Shaping a minibinder against Nematocida ribose-5-phosphate isomerase

The binder covered a surface of Nematocida ribose-5-phosphate isomerase that ran from a hydrophobic C-terminal tail to a tyrosine-rich patch of strands and loops. All structures and binding outcomes here were computed rather than measured.

Target sequence: MREEYTTYKEIVEFYAKKINIQSSVLGIGSGRTASLLLNECINANISGKETIFTATSTETEVALASHERIAASMQGLDKIDLYFDGADYVDSSGWIIKGYGGAIFLERIAMHISELSVIVVPLSKCVHDFTNLYVPVEVVKPSLSLIKKHFDLHSCTYSIRYAGKNIYTTYLGNIILDVMYSPTLSDILNVPGIVAHGLIPPSSRTEIVIVKNPLY

Starting 89-residue minibinder: MRSKAEEIEFIETVMREVAKGVKKRIDIHPSGQKSEEAKKKRAEALKKLDKALDKHLDKLKEGDDDPEELFNEFDDEADQIIEDYVKSI

Computed backbone of the complex, before any changes:
């Protein structure tokens, strides 16, 4: 059973005390949920001048800069003490789909180097299973043909992600393939040429929490 | 604390962001790109979403309803539109 909170403020206040966020490295994800969590973290009662922020997107870096904070480069960090992010879906077993916003690789790195990831979702994103949902898969350009053949061999339904008429390109210059979920997809995705994907297994270092009021 | 006008502006911003996200999910869904029938259903879903957004924004501007209740109604309708779409393709 997942812990529920009324507001993003309540979530941030709880974890800020638990981790002593004022003297920690804090990672902030991408998207609206992450932006709302960031706003609560920047509140003067939550973070201090010694709090080090790192971010998984340019949008989050710009948001930090607008509050006169500079995001530390993730390549210069040994670890993140606490990572706040949202997710696109979570299932009844604690699996997570992320990456609909396109920041898959950076989000996976942030979670990997974090001592604790707190993934915040509204109840509407809690599903029984991922039937009829899709998973973003980040693919390096040289391997595109190989990965498409691999998905065809496994009878996967997939498509290349576009931004308007142009192929969407990630921060690192990679392509996203959106692949329909199947129970064996996690095994299918374990191949060379895929740099990251959005199908994330349960972990003792990941806590999924529910926010009841997704506006505030 | 937000004034009434500030709350309305905030809720409008969030409604538009929700709509943008739902449109993106409708556009991207791999099954919606596999046939001419699926592409037609995708266009229908996008049109329904635009109509739902416009309706709720008009109500929000009139100022007669609770902005948070309007948001929750729009959010529920947007979820239903994409659920119906996904089931149809």
């Amino acid at each position: 059973m997942r812990e529920e909170y009324t507001t993003y403020k309540e979530i941030v206040e709880f974890y800020a005390k638990k981790i002593n966020i004022q003297s920690s490295v804090l990672g902030i994800g991408s998207g609206r949920t992450a932006s709302l969590l960031l706003n609560e973290c920047i509140n003067a009662n939550i973070s201090g001048k010694e709090t080090i922020f790192t971010a998984t997107s340019t949008e989050t870096e710009v948001a930090l800069a607008s509050h006169e904070r500079i995001a530390a480069s993730m390549q210069g960090l040994d670890k993140i003490d606490l990572y706040f992010d949202g997710a696109d879906y979570v299932d009844s077993s604690g699996w997570i789909i992320k990456g609909y916003g396109g920041a898959i690789f950076l989000e996976r790195i942030a979670m990997h180097i974090s001592e604790l990831s707190v993934i915040v979702v509204p109840l509407s994103k809690c599903v029984h299973d991922f039937t009829n949902l899709y998973v973003p898969v980040e693919v390096v350009k040289p391997s595109l043909s190989l990965i498409k053949k691999h998905f065809d061999l496994h009878s996967c339904t997939y498509s290349i992600r576009y931004a308007g008429k142009n192929i969407y390109t990630t921060y690192l210059g990679n392509i996203i393939l959106d692949v329909m979920y199947s129970p064996t997809l996690s095994d299918i995705l374990n191949v060379p040429g895929i740099v990251a994907h959005g199908l994330i297994p349960p972990s003792s270092r990941t806590e999924i929490v529910i926010v009841k009021n997704p506006l505030y | 604390m937000r004034s009434k006008a500030e709350e309305i502006e905030f809720i409008e911003t969030v409604m538009r962001e929700v709509a943008k996200g739902v449109k993106k999910r409708i556009d991207i869904h791999p099954s919606g790109q596999k046939s001419e029938e699926a592409k037609k259903k995708r266009a229908e879903a996008l049109k329904k979403l635009d109509k739902a957004l416009d309706k709720h924004l008009d109500k929000l501007k009139e100022g007669d309803d609770d902005p948070e209740e309007l948001f929750n109604e729009f959010d529920d309708e947007a979820d239903q539109i994409i659920e119906d779409y996904v089931k149809s393709i």

At the outset, the binder's Phe10, Ile11 and Val14 in helix 1, with Glu68 and Phe71 in helix 3, gathered around target Leu215 in the tail. Farther along helix 1, Lys24, Arg25, Ile28, His29 and Pro30 met the patch around target Tyr89, Tyr100 and Tyr134. Each mutant was made from, and compared with, the parent sequence, meaning the best design up to that point.

1. F10M, K24V, R25L and F71M were assessed together; the mutant was predicted to underperform the parent sequence by a wide margin. It could not be placed reliably on the target. The changes removed aromatic rings beside target Leu215 and side chains that had hydrogen-bonded to target Tyr89 and the Tyr100 backbone, so both ends of the interface may have suffered.

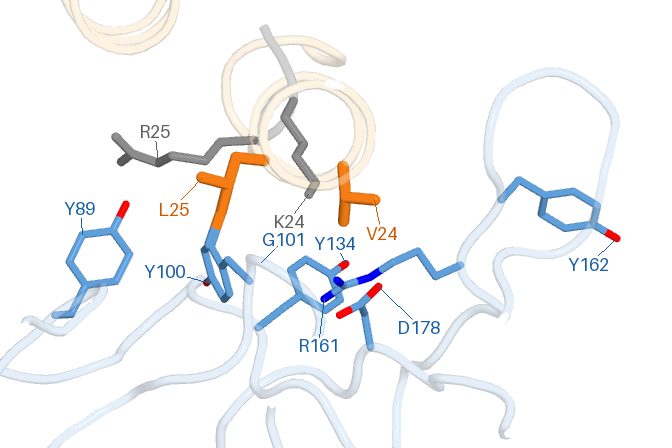
Binder changes R25L and K24V near target Tyr89, Tyr100 and Arg161, with old side chains gray, new ones orange and target residues blue. Only one of the repeated predictions is pictured each time, with dashes for its possible hydrogen bonds; the text follows the consensus of the predictions, so the two can differ.

2. The binder bearing F10I, K24Y and R25I fell far short of the parent sequence in predicted binding. No dependable pose emerged. Isoleucine offered neither a ring for the target's tail nor a side-chain hydrogen bond for its Tyr89, and either loss could have mattered.

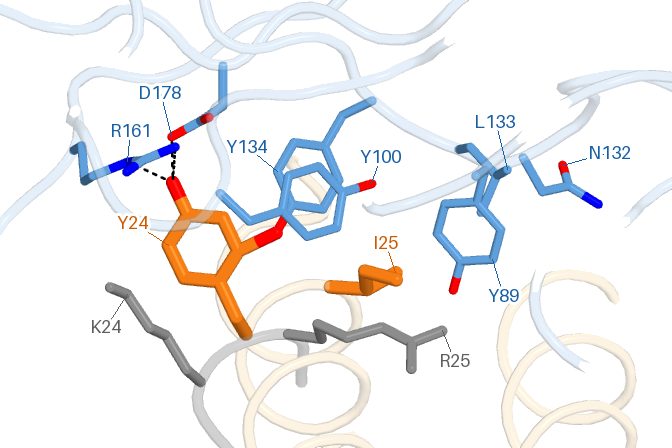
Binder changes K24Y and R25I near target Tyr89, Tyr100 and Tyr134.

3. Think of R2M, P30L and K34V as a large downgrade to predicted binding. The binder's loop residues Arg2 and Lys34 had only grazed the target, whereas Pro30 had nestled against target Tyr134, Tyr158 and Met180. Leucine may have fitted poorly there, though the mutant's placement was too uncertain to tell.

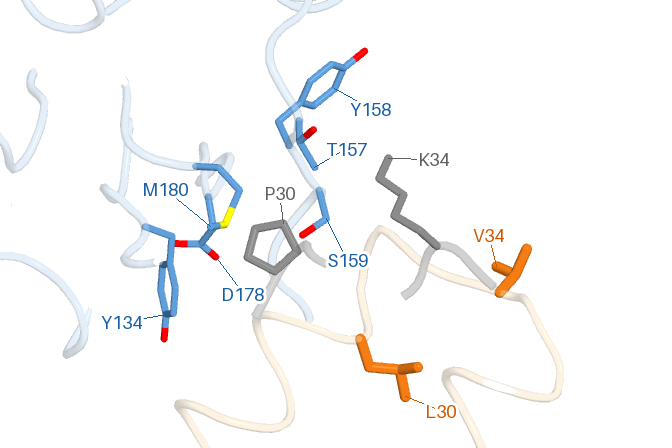
P30L and K34V overlaid on the parent pose, near target Tyr134, Thr157 and Met180.

4. It seemed from the prediction that the F10R, K24Y and S31A mutant bound far less strongly than the parent sequence. Its position on the target was unresolved. Arginine put a charge where the binder's Phe10 had lain against target Leu215 and Tyr216, a plausible cost that could not be separated from the other changes.

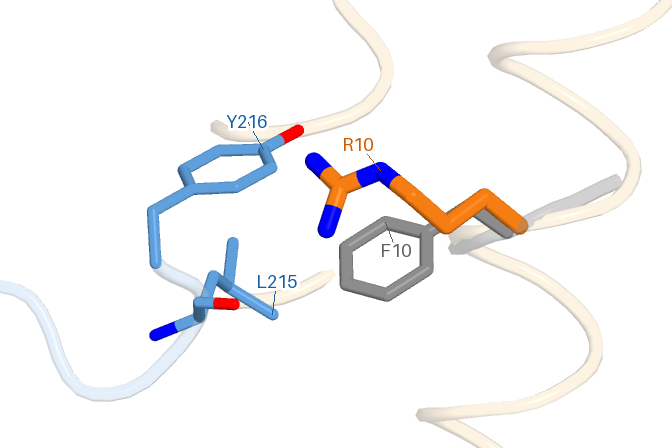
F10R overlaid on the parent pose, beside target Leu215 and Tyr216.

5. Introduced into this binder, R2Y, H29W, P30H and E68K were a major setback for predicted binding. No convincing complex formed. The binder's His29 had hydrogen-bonded to the target's Asn132 backbone and, with Pro30, leaned on target Tyr134 and Met180. Larger rings may have crowded this end of helix 1.

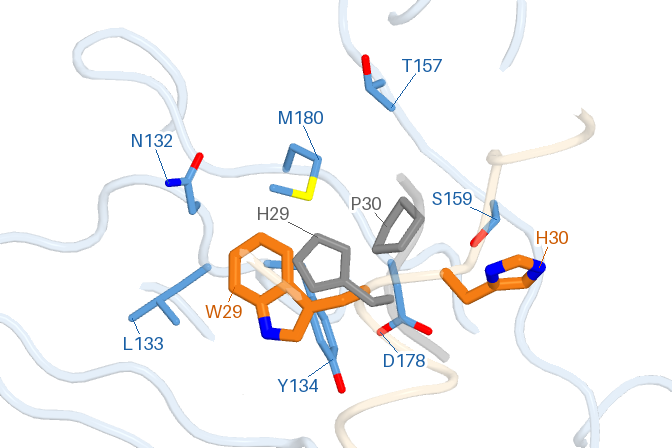
P30H and H29W overlaid on the parent pose, near target Asn132, Tyr134 and Met180.

6. It was the E68K, F71Y and D79N mutant that was assessed next, and its predicted binding was on par with the parent sequence. In helix 3, Lys68 kept contact with target Tyr216 but not Leu215, Tyr71 still rested on target Leu215, and Asn79 only brushed target Ser124. Binder Lys24 lost its hydrogen bond to the target's Tyr100 backbone. The changes appeared tolerated but were not kept.

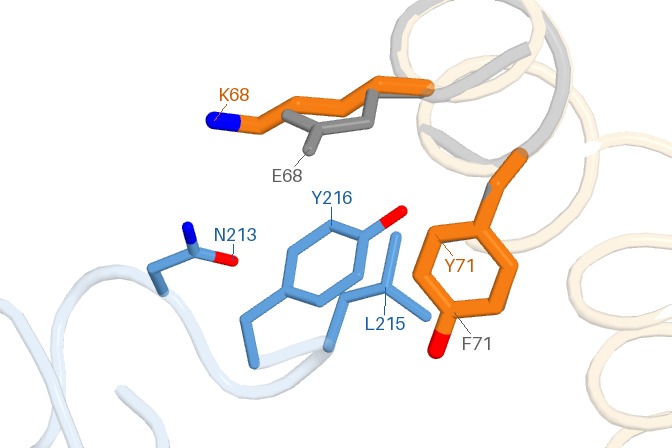
Binder changes E68K and F71Y beside target Asn213, Leu215 and Tyr216.

7. I11E, V14Y and P30M were assessed; the mutant was predicted to do far worse than the parent sequence. With no trustworthy pose, the cause stayed open. Candidates included a new charge beside target Leu215, a bulky ring near target Arg32, and the loss of the binder's compact Pro30.

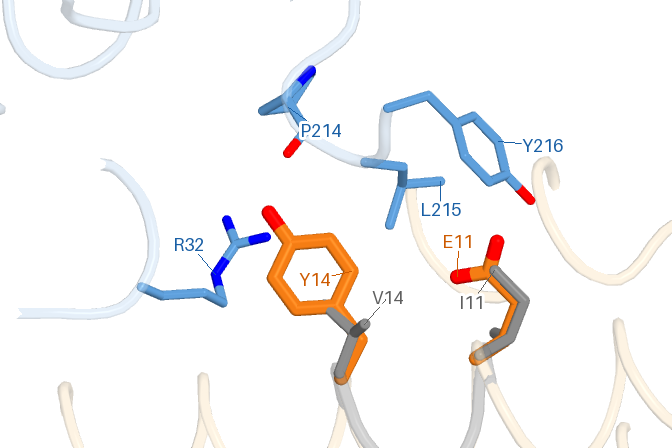
V14Y and I11E overlaid on the parent pose, near target Arg32 and Leu215.

8. The binder bearing R2Y, E7Q and R25Q greatly underperformed the parent sequence in the predictions. It found no clear placement. Its Arg2 and Glu7 had merely skimmed target Tyr216, so suspicion fell on replacing Arg25, whose reach to target Tyr89 and Tyr100 a shorter glutamine might not have matched.

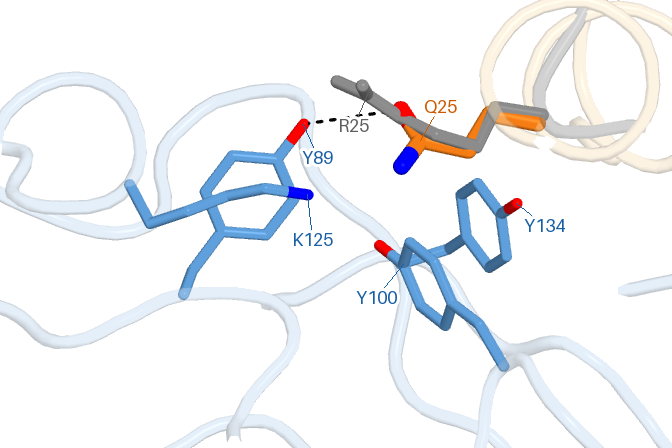
Binder change R25Q near target Tyr89, Tyr100 and Lys125.

9. Think of H29N, E68V and F71H as a steep downgrade to modelled binding. The binder's Glu68 and Phe71 had both flanked target Leu215, which a short valine and a more polar histidine may have covered poorly. The pose was too doubtful to show what Asn29 did in helix 1.

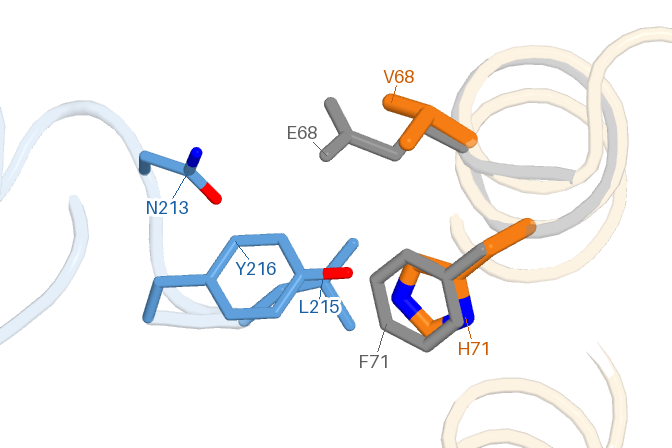
E68V and F71H overlaid on the parent pose, beside target Leu215 and Tyr216.

10. It seemed that the F10Y, D79E and I89F mutant bound far more strongly than the parent sequence, as computed. Binder Tyr10 kept a ring against target Tyr216 and added a hydrogen bond to the Leu215 backbone. Binder Glu79 made only glancing contact and Phe89 nothing steady, while Lys34 settled against target Thr157 and Arg25 neared the like charge of target Lys125. The tyrosine hydroxyl was the most visible explanation, although no mutant isolated it. All three changes were carried forward.

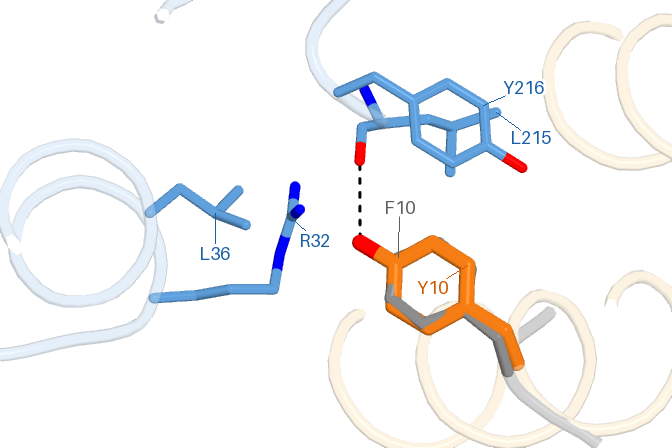
Binder change F10Y near target Arg32, Leu215 and Tyr216.

11. Introduced together, H29N, P30A, S31G and N72H were an improvement for predicted binding. The binder shifted, and its Asn29 traded histidine's bond to the target's Asn132 backbone for hydrogen bonds to target Tyr89, Tyr100 and the Tyr134 backbone. Binder Ala30 gave up most of proline's packing, but the backbones of Gly31 and Gly32 bonded to target Ser159 and Tyr134, respectively. In helix 3, His72 lightly touched the tail and Glu68 bonded to target Asn213. Smaller residues may have let the end of helix 1 reseat. All four changes were kept, including H29N, which had fared badly with different partners in mutant 9.

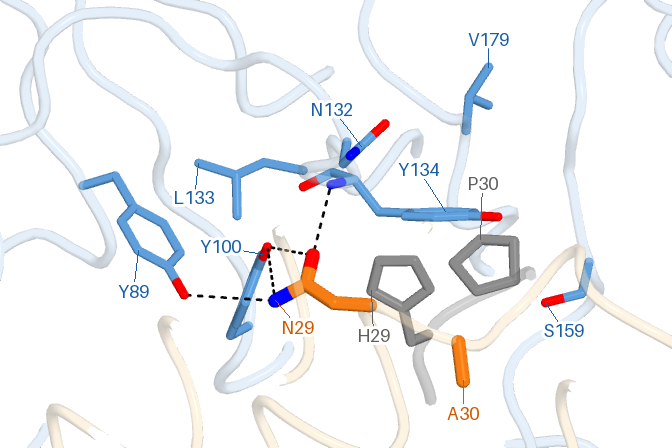
Binder changes H29N and P30A near target Tyr89, Tyr100 and Tyr134.

12. It was the A30Q, G32V and K87N mutant that was examined here, and its modelled binding was weaker than that of the parent sequence. Binder Gln30 gained nothing, and Asn87 lost a faint contact with target Asn132. In the binder's loop, Val32 lay against target Thr157, Tyr158 and Ser159 but lacked glycine's backbone bond to Tyr134. Hydrogen bonds from binder Gly31 to target Ser159 and binder Asn29 to target Tyr89 also vanished, suggesting that the added packing did not repay the disruption.

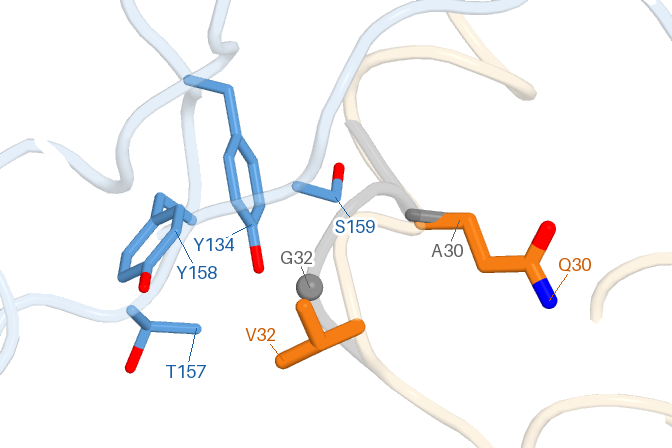
Binder changes G32V and A30Q near target Tyr134, Thr157 and Ser159.

13. E68Q, F71W and E79Y were assessed; the mutant was predicted to underperform the parent sequence. In helix 3, Gln68 lost the hydrogen bond to target Asn213, Trp71 spread over target Pro214 and Leu215, and Tyr79 stayed on target Ser124. Binder Arg25 gained a bond to the target's Asp88 backbone, but binder Tyr10 and Asn29 lost theirs to target Arg32 and Tyr89, respectively. The larger rings may have nudged helix 1 as well.

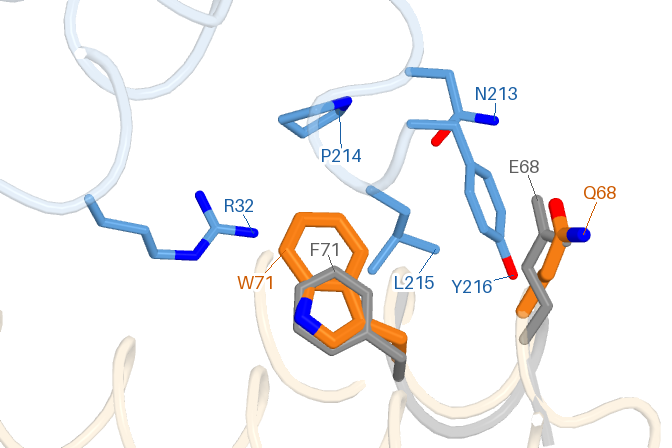
Binder changes E68Q and F71W beside target Asn213, Pro214 and Leu215.

14. The binder bearing K24W, R25L and G32V underperformed the parent sequence in predicted binding. Its Trp24 gained a bond to the target's Tyr100 backbone and packing on Arg161, while its Val32 again swapped a backbone bond for packing. Binder Leu25 still touched target Tyr89 and Tyr100 but lost the hydrogen bond to Tyr89, and binder Asn29 exchanged its bonds to those tyrosines for one to the target's Asn132 backbone. These polar losses probably outweighed the gains.

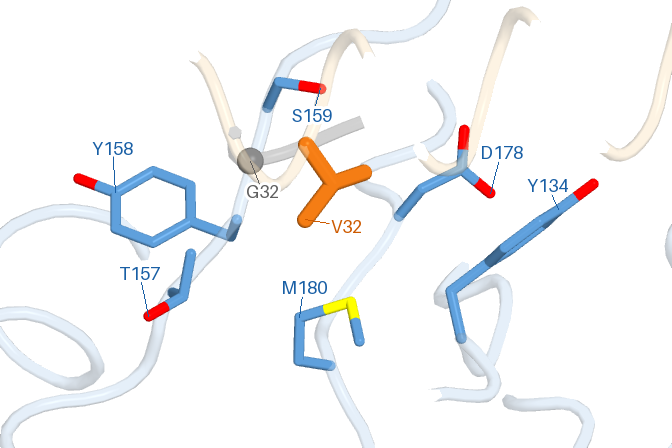
Binder change G32V near target Thr157, Tyr158, Asp178 and Met180.

15. Think of V14S, G21D and K47D as an upgrade to predicted binding. In helix 1, Ser14 replaced valine's packing on target Arg32 and Leu215 with a hydrogen bond to Arg32. Binder Asp21, where glycine had made no lasting contact, formed a salt bridge with target Lys125 despite lying near target Asp88. Asp47 in helix 2 made no steady contact. Binder Glu17 also packed against target Arg32 and binder His72 bonded to target Asn213, although binder Asn29 and Gly32 lost their bonds to target Tyr89 and Tyr134, respectively. Polar partners for the target's basic residues plausibly helped, and all three changes were kept.

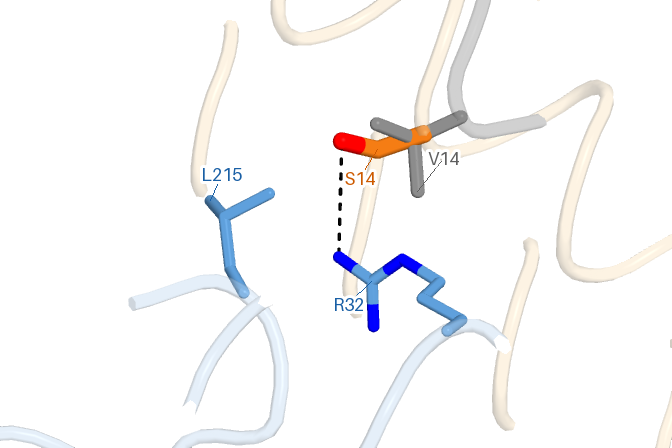
Binder change V14S beside target Arg32 and Leu215.

16. It seemed from the model that the E17Q, D21E, K24L and F71I mutant bound far less strongly than the parent sequence. Binder Gln17 hydrogen-bonded to target Arg32 but lost the salt bridge, and binder Glu21 left target Lys125 for Arg32. Binder Leu24 and Ile71 retained their contacts, yet Tyr10, Ile11 and Glu68 all stopped packing against target Leu215. Weaker charge pairing and a looser grip on the tail may both have contributed.

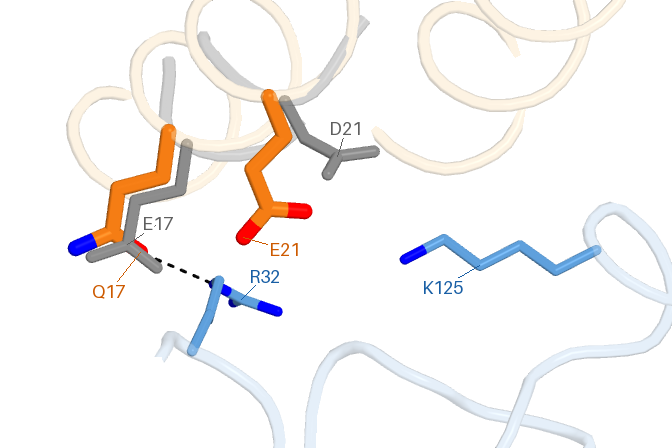
Binder changes D21E and E17Q near target Arg32 and Lys125.

The best design was mutant 15, predicted to bind far better than the start. It carried F10Y, V14S, G21D, H29N, P30A, S31G, K47D, N72H, D79E and I89F.

Final sequence: MRSKAEEIEYIETSMREVAKDVKKRIDINAGGQKSEEAKKKRAEALDKLDKALDKHLDKLKEGDDDPEELFHEFDDEAEQIIEDYVKSF

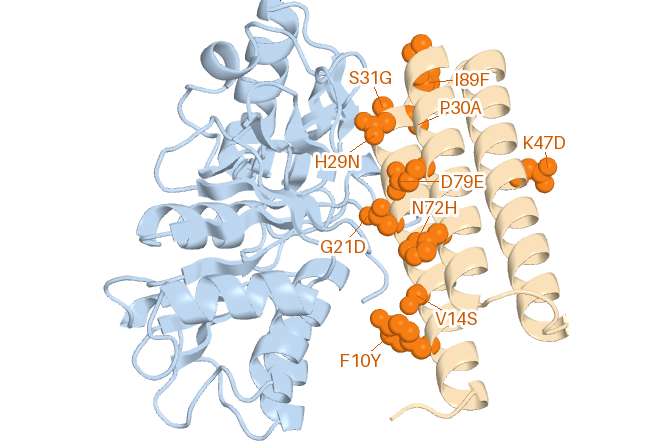
The whole final complex, with the target pale blue, the binder pale orange and side chains that differ from the start as orange spheres.

Because changes always came in groups, preferences at single positions remained inferences. At the target's tail, the predictions favored enclosing Leu215 with binder Tyr10, Ile11, Glu68 and Phe71, with Tyr10 supplying both a ring and a hydrogen bond, and Glu68 and His72 bonding to target Asn213. Midway along helix 1, they favored a small polar Ser14 and an acidic Glu17 for target Arg32, and Asp21 for target Lys125. At the tyrosine patch, they favored binder Arg25 bonding to target Tyr89, a hydrophobic Ile28 and a hydrogen-bonding Asn29 against target Tyr100, and small residues at binder positions 30 to 32.

The predictions disfavored mutants that removed the ring at binder position 10, replaced Arg25, added bulk at 30 or 32, or gave up the salt bridges. At binder position 71, only tyrosine stood in for phenylalanine without a predicted loss. Extra packing was generally a poor trade when it displaced hydrogen bonds to the target's tyrosines.